# Substitutions in an antibody Fv against an Ammoniphilus DUF2797 protein

The target was a DUF2797 domain-containing protein from Ammoniphilus, possibly a single domain of it.

Target sequence: MGALSQEQLMERCVAGERIVRCPNCQRVNVGQVAPKYFYCSDCFIEMKLGKTIEFFELDENGELACLNDIFYS

Starting Fv, numbered sequentially along each chain: VH: EVQLLESGGGLVQPGGSLRLSCAASGFTFSDEAMSWVRQAPGKGLELVSDIRSKEFNYATYYSDSVKDRFTISRDDSKNTLYLQMNSLRAEDTAVYYCTVRRNSRLDYWGQGTLVTVSS VL: DIQLTQSPSSLSASVGDRVTITCRASQSIDNFPAHNFHWYQQKPGKAPKLLIYRISRLQSGVPSRFSGSGSGTDFTLTISSLQPEDFATYYCQHYSGNKWTFGGGTKVEIK

Backbone model:
Amino acid sequence: MGALSQEQLMERCVAGERIVRCPNCQRVNVGQVAPKYFYCSDCFIEMKLGKTIEFFELDENGELACLNDIFYS
Amino acid sequence: EVQLLESGGGLVQPGGSLRLSCAASGFTFSDEAMSWVRQAPGKGLELVSDIRSKEFNYATYYSDSVKDRFTISRDDSKNTLYLQMNSLRAEDTAVYYCTVRRNSRLDYWGQGTLVTVSS
Amino acid sequence: DIQLTQSPSSLSASVGDRVTITCRASQSIDNFPAHNFHWYQQKPGKAPKLLIYRISRLQSGVPSRFSGSGSGTDFTLTISSLQPEDFATYYCQHYSGNKWTFGGGTKVEIK
Repeated sequence: MGALSQEQLMERCVAGERIVRCPNCQRVNVGQVAPKYFYCSDCFIEMKLGKTIEFFELDENGELACLNDIFYS
Repeated sequence: EVQLLESGGGLVQPGGSLRLSCAASGFTFSDEAMSWVRQAPGKGLELVSDIRSKEFNYATYYSDSVKDRFTISRDDSKNTLYLQMNSLRAEDTAVYYCTVRRNSRLDYWGQGTLVTVSS
Repeated sequence: DIQLTQSPSSLSASVGDRVTITCRASQSIDNFPAHNFHWYQQKPGKAPKLLIYRISRLQSGVPSRFSGSGSGTDFTLTISSLQPEDFATYYCQHYSGNKWTFGGGTKVEIK
């Protein structure tokens, strides 16, 4: 169960062109690591901000794996 | 192949100190977050400390049970993780595992080294 | 802080049986979709090994007879057809964003 609407996440976690709150833990320990790219230091989740938020984590090979299927329905 | 080998365990009196080492190979050590997990004899698991890579400024974490008594460190030039344990107590008796941490999970584990704190 | 309570604490089953292990969290984890909830297998005398991550994703090399599911406070690990090599203790684990927590373990013995 991790089905949140994209609108709910944008409204709760985004201000302007910045992710200001982690969609996973709701804490504000979110830093910008590149244009449109953010990182939650508490949850170890990388986020790309576009029309929606795309979510990533490192897999066992050290490559980014998409987590959108567990964040969205 | 990832290999992690812990050393430095042994028998120590309460109030004493030990330094654990973990020799790592088979991966780029400097890129990975590392943790120490302990398991008391016949008991479950507890993550006691974690240290991030240089990219994340070697940021550290300590469980409440060991904070201010244990210090995690790493030497990327030697591919070695350390745990300095001071003011040891009987409840610190455990097998201590070195682990590679990916995100919130522990992907690779060493064989462990036993620390016994007893009079 | 979140506490994890595993049940049963031990069980015995025959080869081929379906085995279900339960882990209950003291607070719901549904509010945050990342589901930092994982399962480990520890064979006697050995270190733990990651089995399942993020509730239901199998680690590389883990046989497909293992599966994980759950939501809210209730999470399960299932072995669909128990094999002799599955004799082990299984631990659940959660990360709350600032603390790692393990369950107390479930020991599985083969009859």

All structures and binding changes described here came from computation, and none was observed experimentally.

## Light F32L and A34S

Both substitutions fell in CDR-L1. Light F32 lay against target N24 and C25, while light A34 hydrogen-bonded to N24 through its backbone and touched N24 and F71. The prediction was that the pair weakened binding, so the starting design remained the incumbent. The mutant could not be placed reliably on the target. Losing the aromatic ring or adding a hydroxyl may have disturbed the loop's fit, but the effects were not separable.

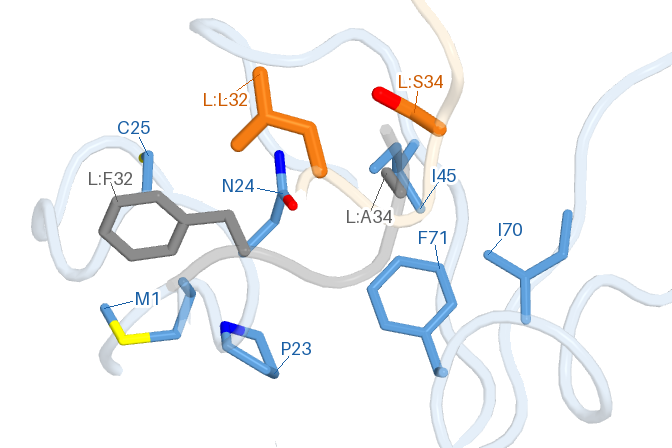
Light F32L and A34S near target N24, C25 and F71, with old side chains gray, new ones orange and target residues blue. The close-ups each come from a single predicted structure, whose polar contacts are dashed; the text follows the consensus of the predictions, so the two can differ.

## Heavy N103H

Heavy N103, in CDR-H3, hydrogen-bonded to target E57 and the backbone of L58. Once histidine took its place, the Fv was predicted to bind more loosely, and the incumbent stayed. No dependable pose emerged. Histidine can form hydrogen bonds too, but its ring probably could not reproduce the geometry of the small amide.

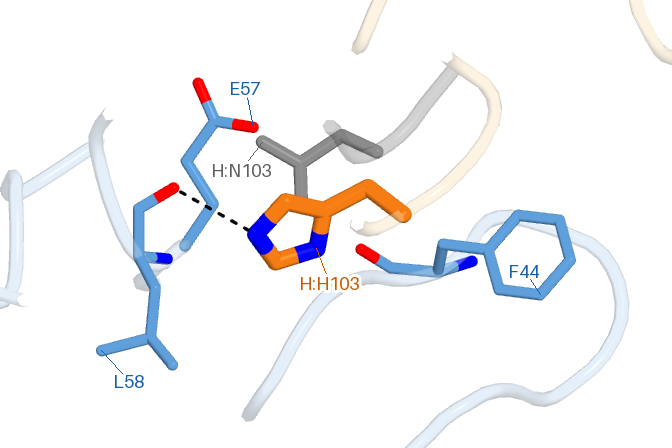
Heavy N103H with target F44, E57 and L58.

## Heavy F56Y and R105K

Heavy F56, in CDR-H2, rested on target Y39. Heavy R105, in CDR-H3, formed a salt bridge with target E57 and a hydrogen bond to the L58 backbone. With both substitutions, expected affinity fell, and neither was kept. The binding geometry was uncertain. Lysine retains the charge but lacks arginine's broad hydrogen-bonding head, a plausible cost here, although the new tyrosine could also have contributed.

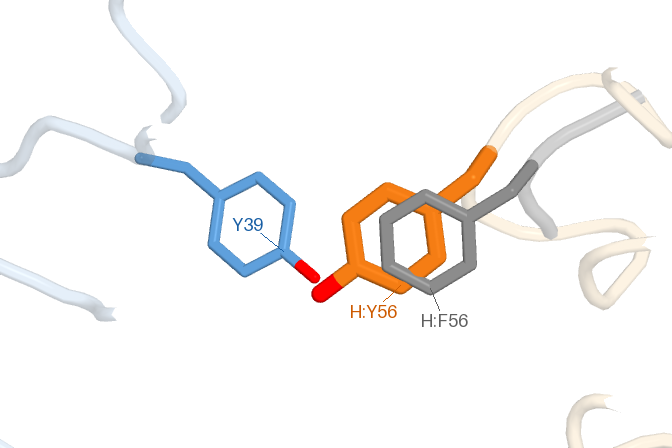
Heavy F56Y beside target Y39.

## Heavy N103L

This mutant put leucine in place of the asparagine that bonded to target E57 and L58. Under N103L, modelled binding was worse than the incumbent's, and the complex was poorly defined. Leucine is close to asparagine in shape, but its side chain cannot hydrogen-bond. Together with the histidine result, this suggested a need for a compact polar group.

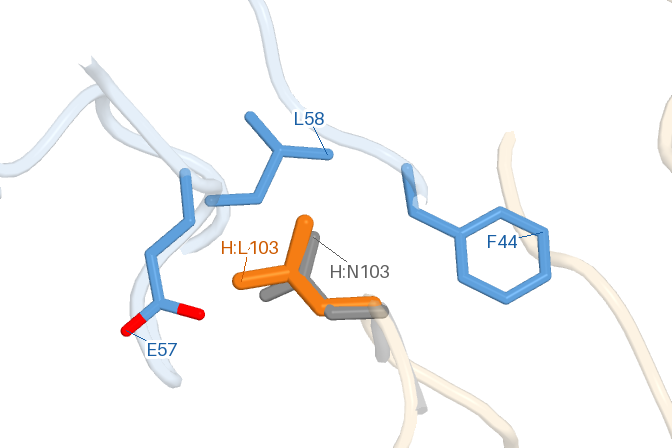
Heavy N103L laid onto the earlier design's pose, with target F44, E57 and L58.

## Light Y53F

Light Y53, a framework residue, only grazed target E57. The prediction was that removing its hydroxyl left binding about unchanged, so the incumbent stood. The phenylalanine made no persistent contact with the target, implying that the hydroxyl had contributed little.

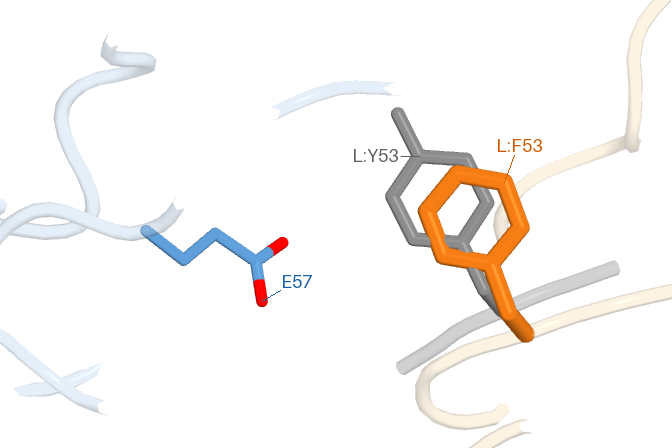
Light Y53F near target E57.

## Light D30Y

Light D30, in CDR-L1, had no lasting contact with the target. Once it became tyrosine, the Fv was predicted to bind less tightly, and the substitution was dropped. The mutant had no trustworthy pose, and the contacts did not explain the loss. An indirect effect on loop shape was possible.

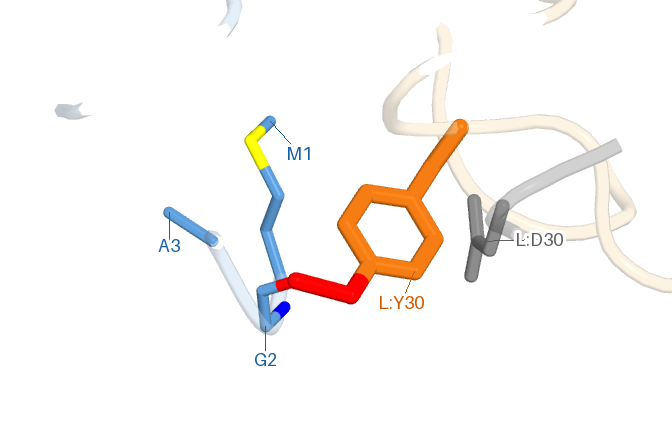
Light D30Y with target M1, G2 and A3.

## Heavy S104Y and D107Y

In CDR-H3, heavy S104 sat against target F44, and heavy D107 brushed target E60. With tyrosine at both positions, computed affinity declined, leaving the incumbent in place. The model found no convincing arrangement of the complex. Two large rings may have crowded the loop, though neither could be blamed individually.

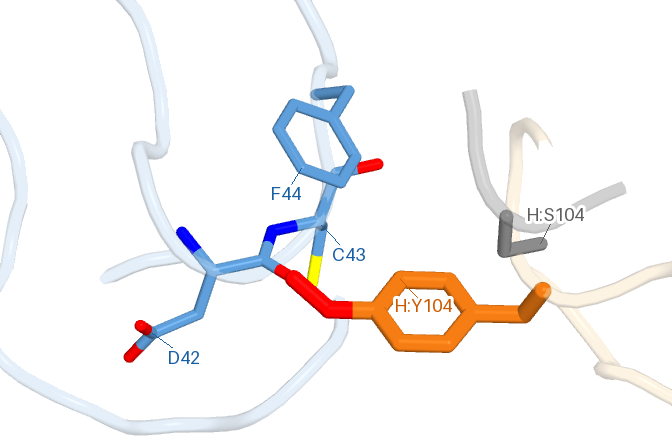
Heavy S104Y with target D42, C43 and F44.

## Light G97R

Light G97, in CDR-L3, lay just within reach of target R27 and D42. Under G97R, predicted binding was poorer, and glycine was retained. With no reliable pose, the reason was conjectural. Arginine might have paired with target D42, but it also brought bulk and positive charge close to R27.

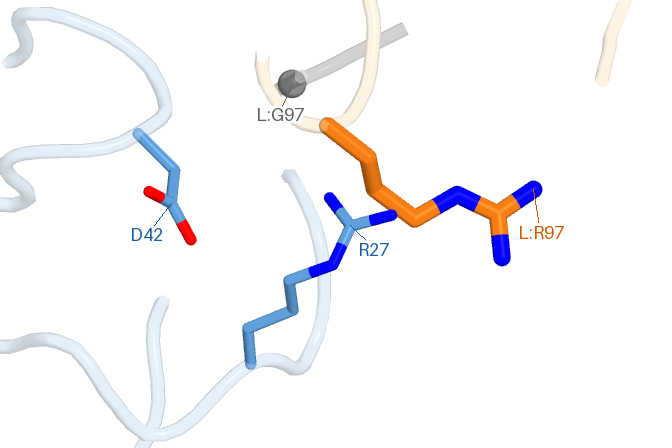
Light G97R laid onto the earlier design's pose, with target R27 and D42.

## Light G97P and N98H

Light G97 skimmed target R27 and D42, and its neighbor N98 made marginal contact with R27. The prediction was that this pair weakened binding, and it was discarded. Again the pose was unresolved. Proline restricts the backbone far more than glycine and may have distorted the loop, but the histidine's share was unknown.

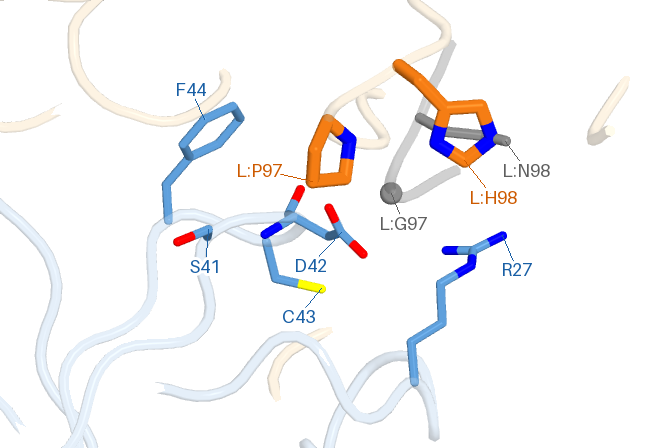
Light G97P and N98H laid onto the earlier design's pose, with target R27, D42 and F44.

## Heavy F56G and light A34S

This mutant removed the heavy-chain ring lying on target Y39 and again replaced the light-chain alanine beside target N24 and F71. Once both were in place, the Fv was predicted to bind about as before, and the incumbent stayed. Neither new residue held a steady target contact, so the original contacts appeared dispensable in this combination. That cast suspicion on light F32L and heavy R105K in the earlier pairs, without isolating either.

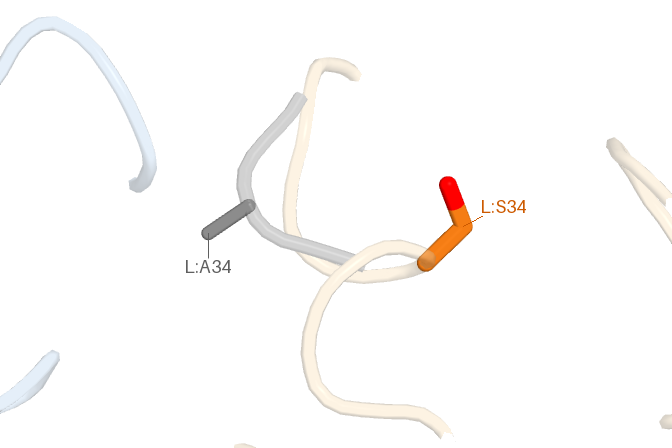
Light A34S, with the old binder laid onto the new pose and no target residue close enough to be drawn.

## Heavy S104V

Here heavy S104, which lay against target F44, was replaced on its own. With valine, expected affinity held roughly steady, and serine was kept. The valine made only glancing contact with F44. Elsewhere, heavy R52 gained a salt bridge to target D42, and heavy F56 settled against target G31 and S41, with no net benefit. The position apparently tolerated a small branched residue without rewarding it.

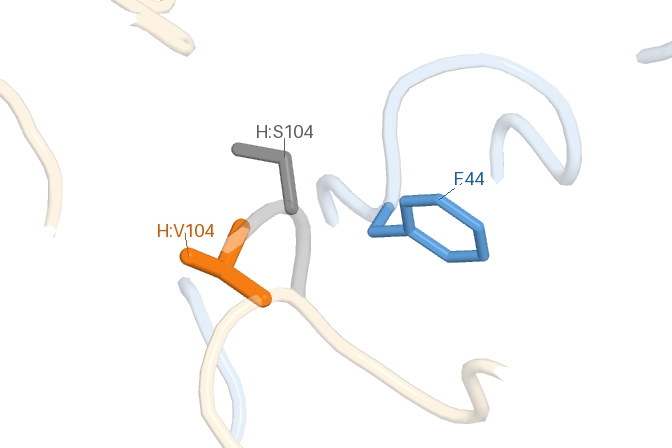
Heavy S104V beside target F44.

## Heavy D107S

Heavy D107 made only fleeting contact with target E60, an acid facing an acid. Under D107S, predicted binding was better, and this mutant became the incumbent. The serine hydrogen-bonded to E60. The likely explanation was that a small neutral donor relieved charge repulsion while giving the glutamate a partner. The earlier tyrosine had also removed the charge, but it was much larger and came with heavy S104Y.

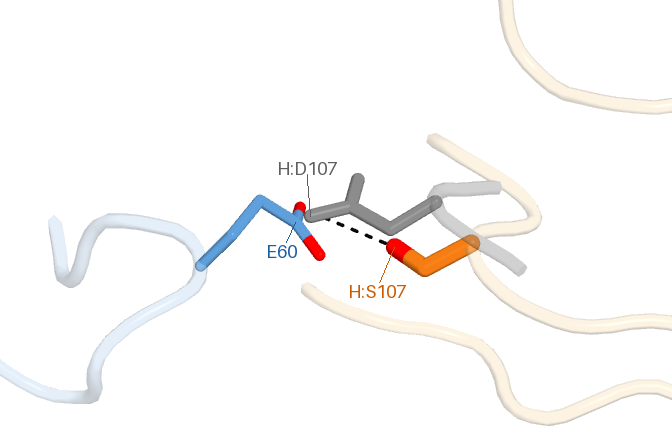
Heavy D107S beside target E60.

## Light G97S

In the new incumbent, light G97 had no consistent target contact. The prediction was that serine left binding essentially unchanged, and it was not carried forward. It lightly touched target R27, while heavy R52 gained contact with target F44 and light A34 lost contact with target F71. A small side chain thus seemed acceptable where arginine had been costly.

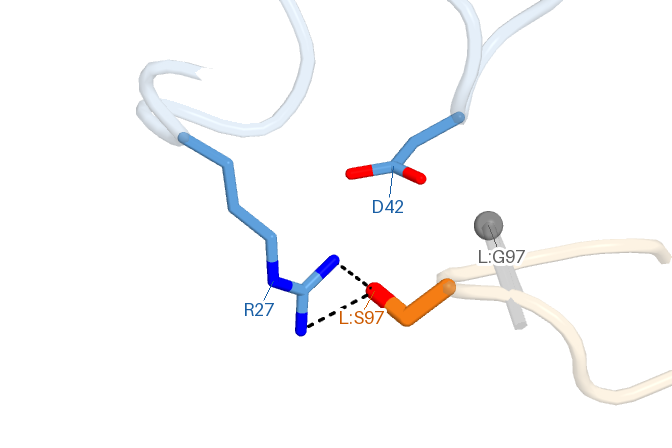
Light G97S with target R27 and D42.

## Heavy R102S and light P33I

Heavy R102, in CDR-H3, lay along target E60 and hydrogen-bonded to its backbone. Light P33, in CDR-L1, nestled against target N24 and F71. Once both were replaced, the Fv was predicted to bind far more loosely, and the incumbent stood. No credible pose remained. Serine gave up arginine's reach and charge beside E60, and the branched isoleucine may have fitted CDR-L1 poorly. Either or both could have caused the large loss.

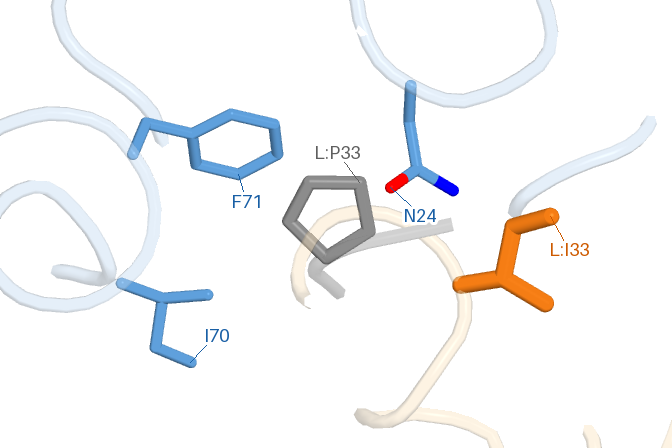
Light P33I laid onto the earlier design's pose, with target N24, I70 and F71.

## Heavy R101L and light R54Y

Heavy R101, in CDR-H3, leaned on target F44, and light R54, in CDR-L2, lay against target E57 in a salt bridge. With both arginines replaced, computed affinity stayed about level, so neither substitution was adopted.

The leucine still touched target F44. The tyrosine hydrogen-bonded to target E57 and packed against E57, L67 and I70. Heavy R52, F56 and N103 gained contacts with target F44, S41 and E57, respectively. However, heavy R102 lost its bond to the target E60 backbone, and heavy N103 and S104 came away from F44. The gains and losses probably offset one another.

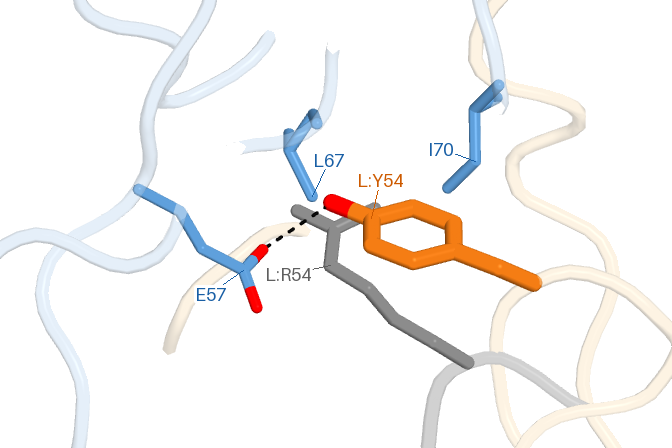
Light R54Y with target E57, L67 and I70.

## Light P33A and H35L

Light P33 rested on target N24 and F71, whereas nearby light H35 had no stable target contact. Under this pair, predicted binding was far better, and the mutant became the incumbent.

The pose shifted. Light A33 formed a backbone-to-backbone hydrogen bond with target N24 and touched C25. Light L35 bonded to N24 through its own backbone and packed against N24, I70 and F71. Light R54 gained hydrogen bonds to the backbone of target C43 and F44, and light I55 reached target I70. Meanwhile, heavy F56 left target Y39, heavy R101 left F44, and heavy N103 lost its bond to L58.

Alanine has the backbone NH that proline lacks, and leucine suits the nonpolar helical surface at target I70 and F71. Both may have helped seat the loop, but neither was tested alone. Isoleucine had also supplied an NH at light 33, so side-chain size or the accompanying substitution presumably mattered as well.

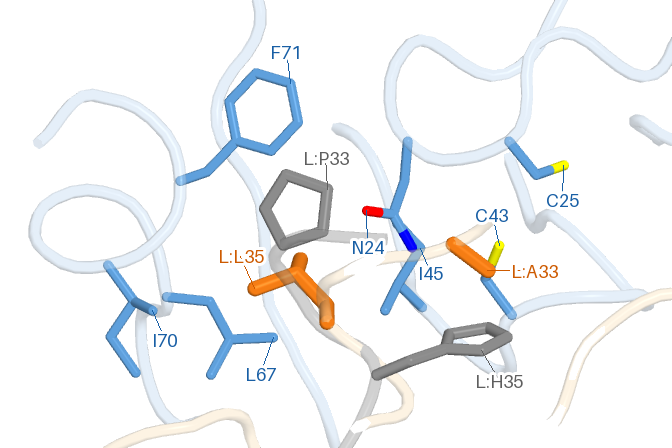
Light P33A and H35L with target N24, C25, I70 and F71.

## What the predictions favor

The best design carried heavy D107S with light P33A and H35L. It had a confidently modelled interface and was predicted to bind far better than the starting Fv.

Final sequence: VH: EVQLLESGGGLVQPGGSLRLSCAASGFTFSDEAMSWVRQAPGKGLELVSDIRSKEFNYATYYSDSVKDRFTISRDDSKNTLYLQMNSLRAEDTAVYYCTVRRNSRLSYWGQGTLVTVSS VL: DIQLTQSPSSLSASVGDRVTITCRASQSIDNFAALNFHWYQQKPGKAPKLLIYRISRLQSGVPSRFSGSGSGTDFTLTISSLQPEDFATYYCQHYSGNKWTFGGGTKVEIK

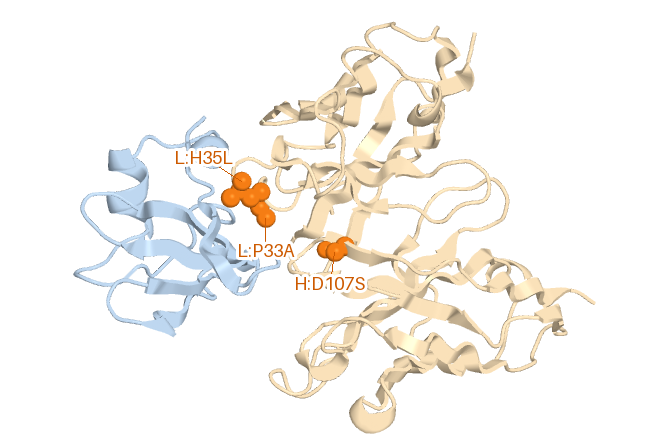
The final complex, with the target pale blue, the binder pale orange and side chains that differ from the start as orange spheres.

The predictions favored a CDR-L1 that offered backbone hydrogen bonds to target N24, with a small residue at light 33 and an aliphatic one at light 35 covering target I70 and F71. Light I55 extended that nonpolar contact, while heavy N103, heavy S104 and light Y95 packed around target F44.

The target's acidic residues called for positive charges and hydrogen-bond donors. In the final model, target E57 paired with heavy R105, heavy N103 and light R54, and target D69 with light R57. Target E60 was held by heavy R102, heavy Y108 and light Q59. The bond from heavy S107 was no longer evident, suggesting that removing the acid mattered more than that particular bond.

The predictions argued against aspartate at heavy 107, histidine or leucine at heavy 103, tyrosine at light 30 and arginine at light 97. Heavy R102, heavy R105 and light F32 looked worth preserving, though that evidence came only from paired substitutions.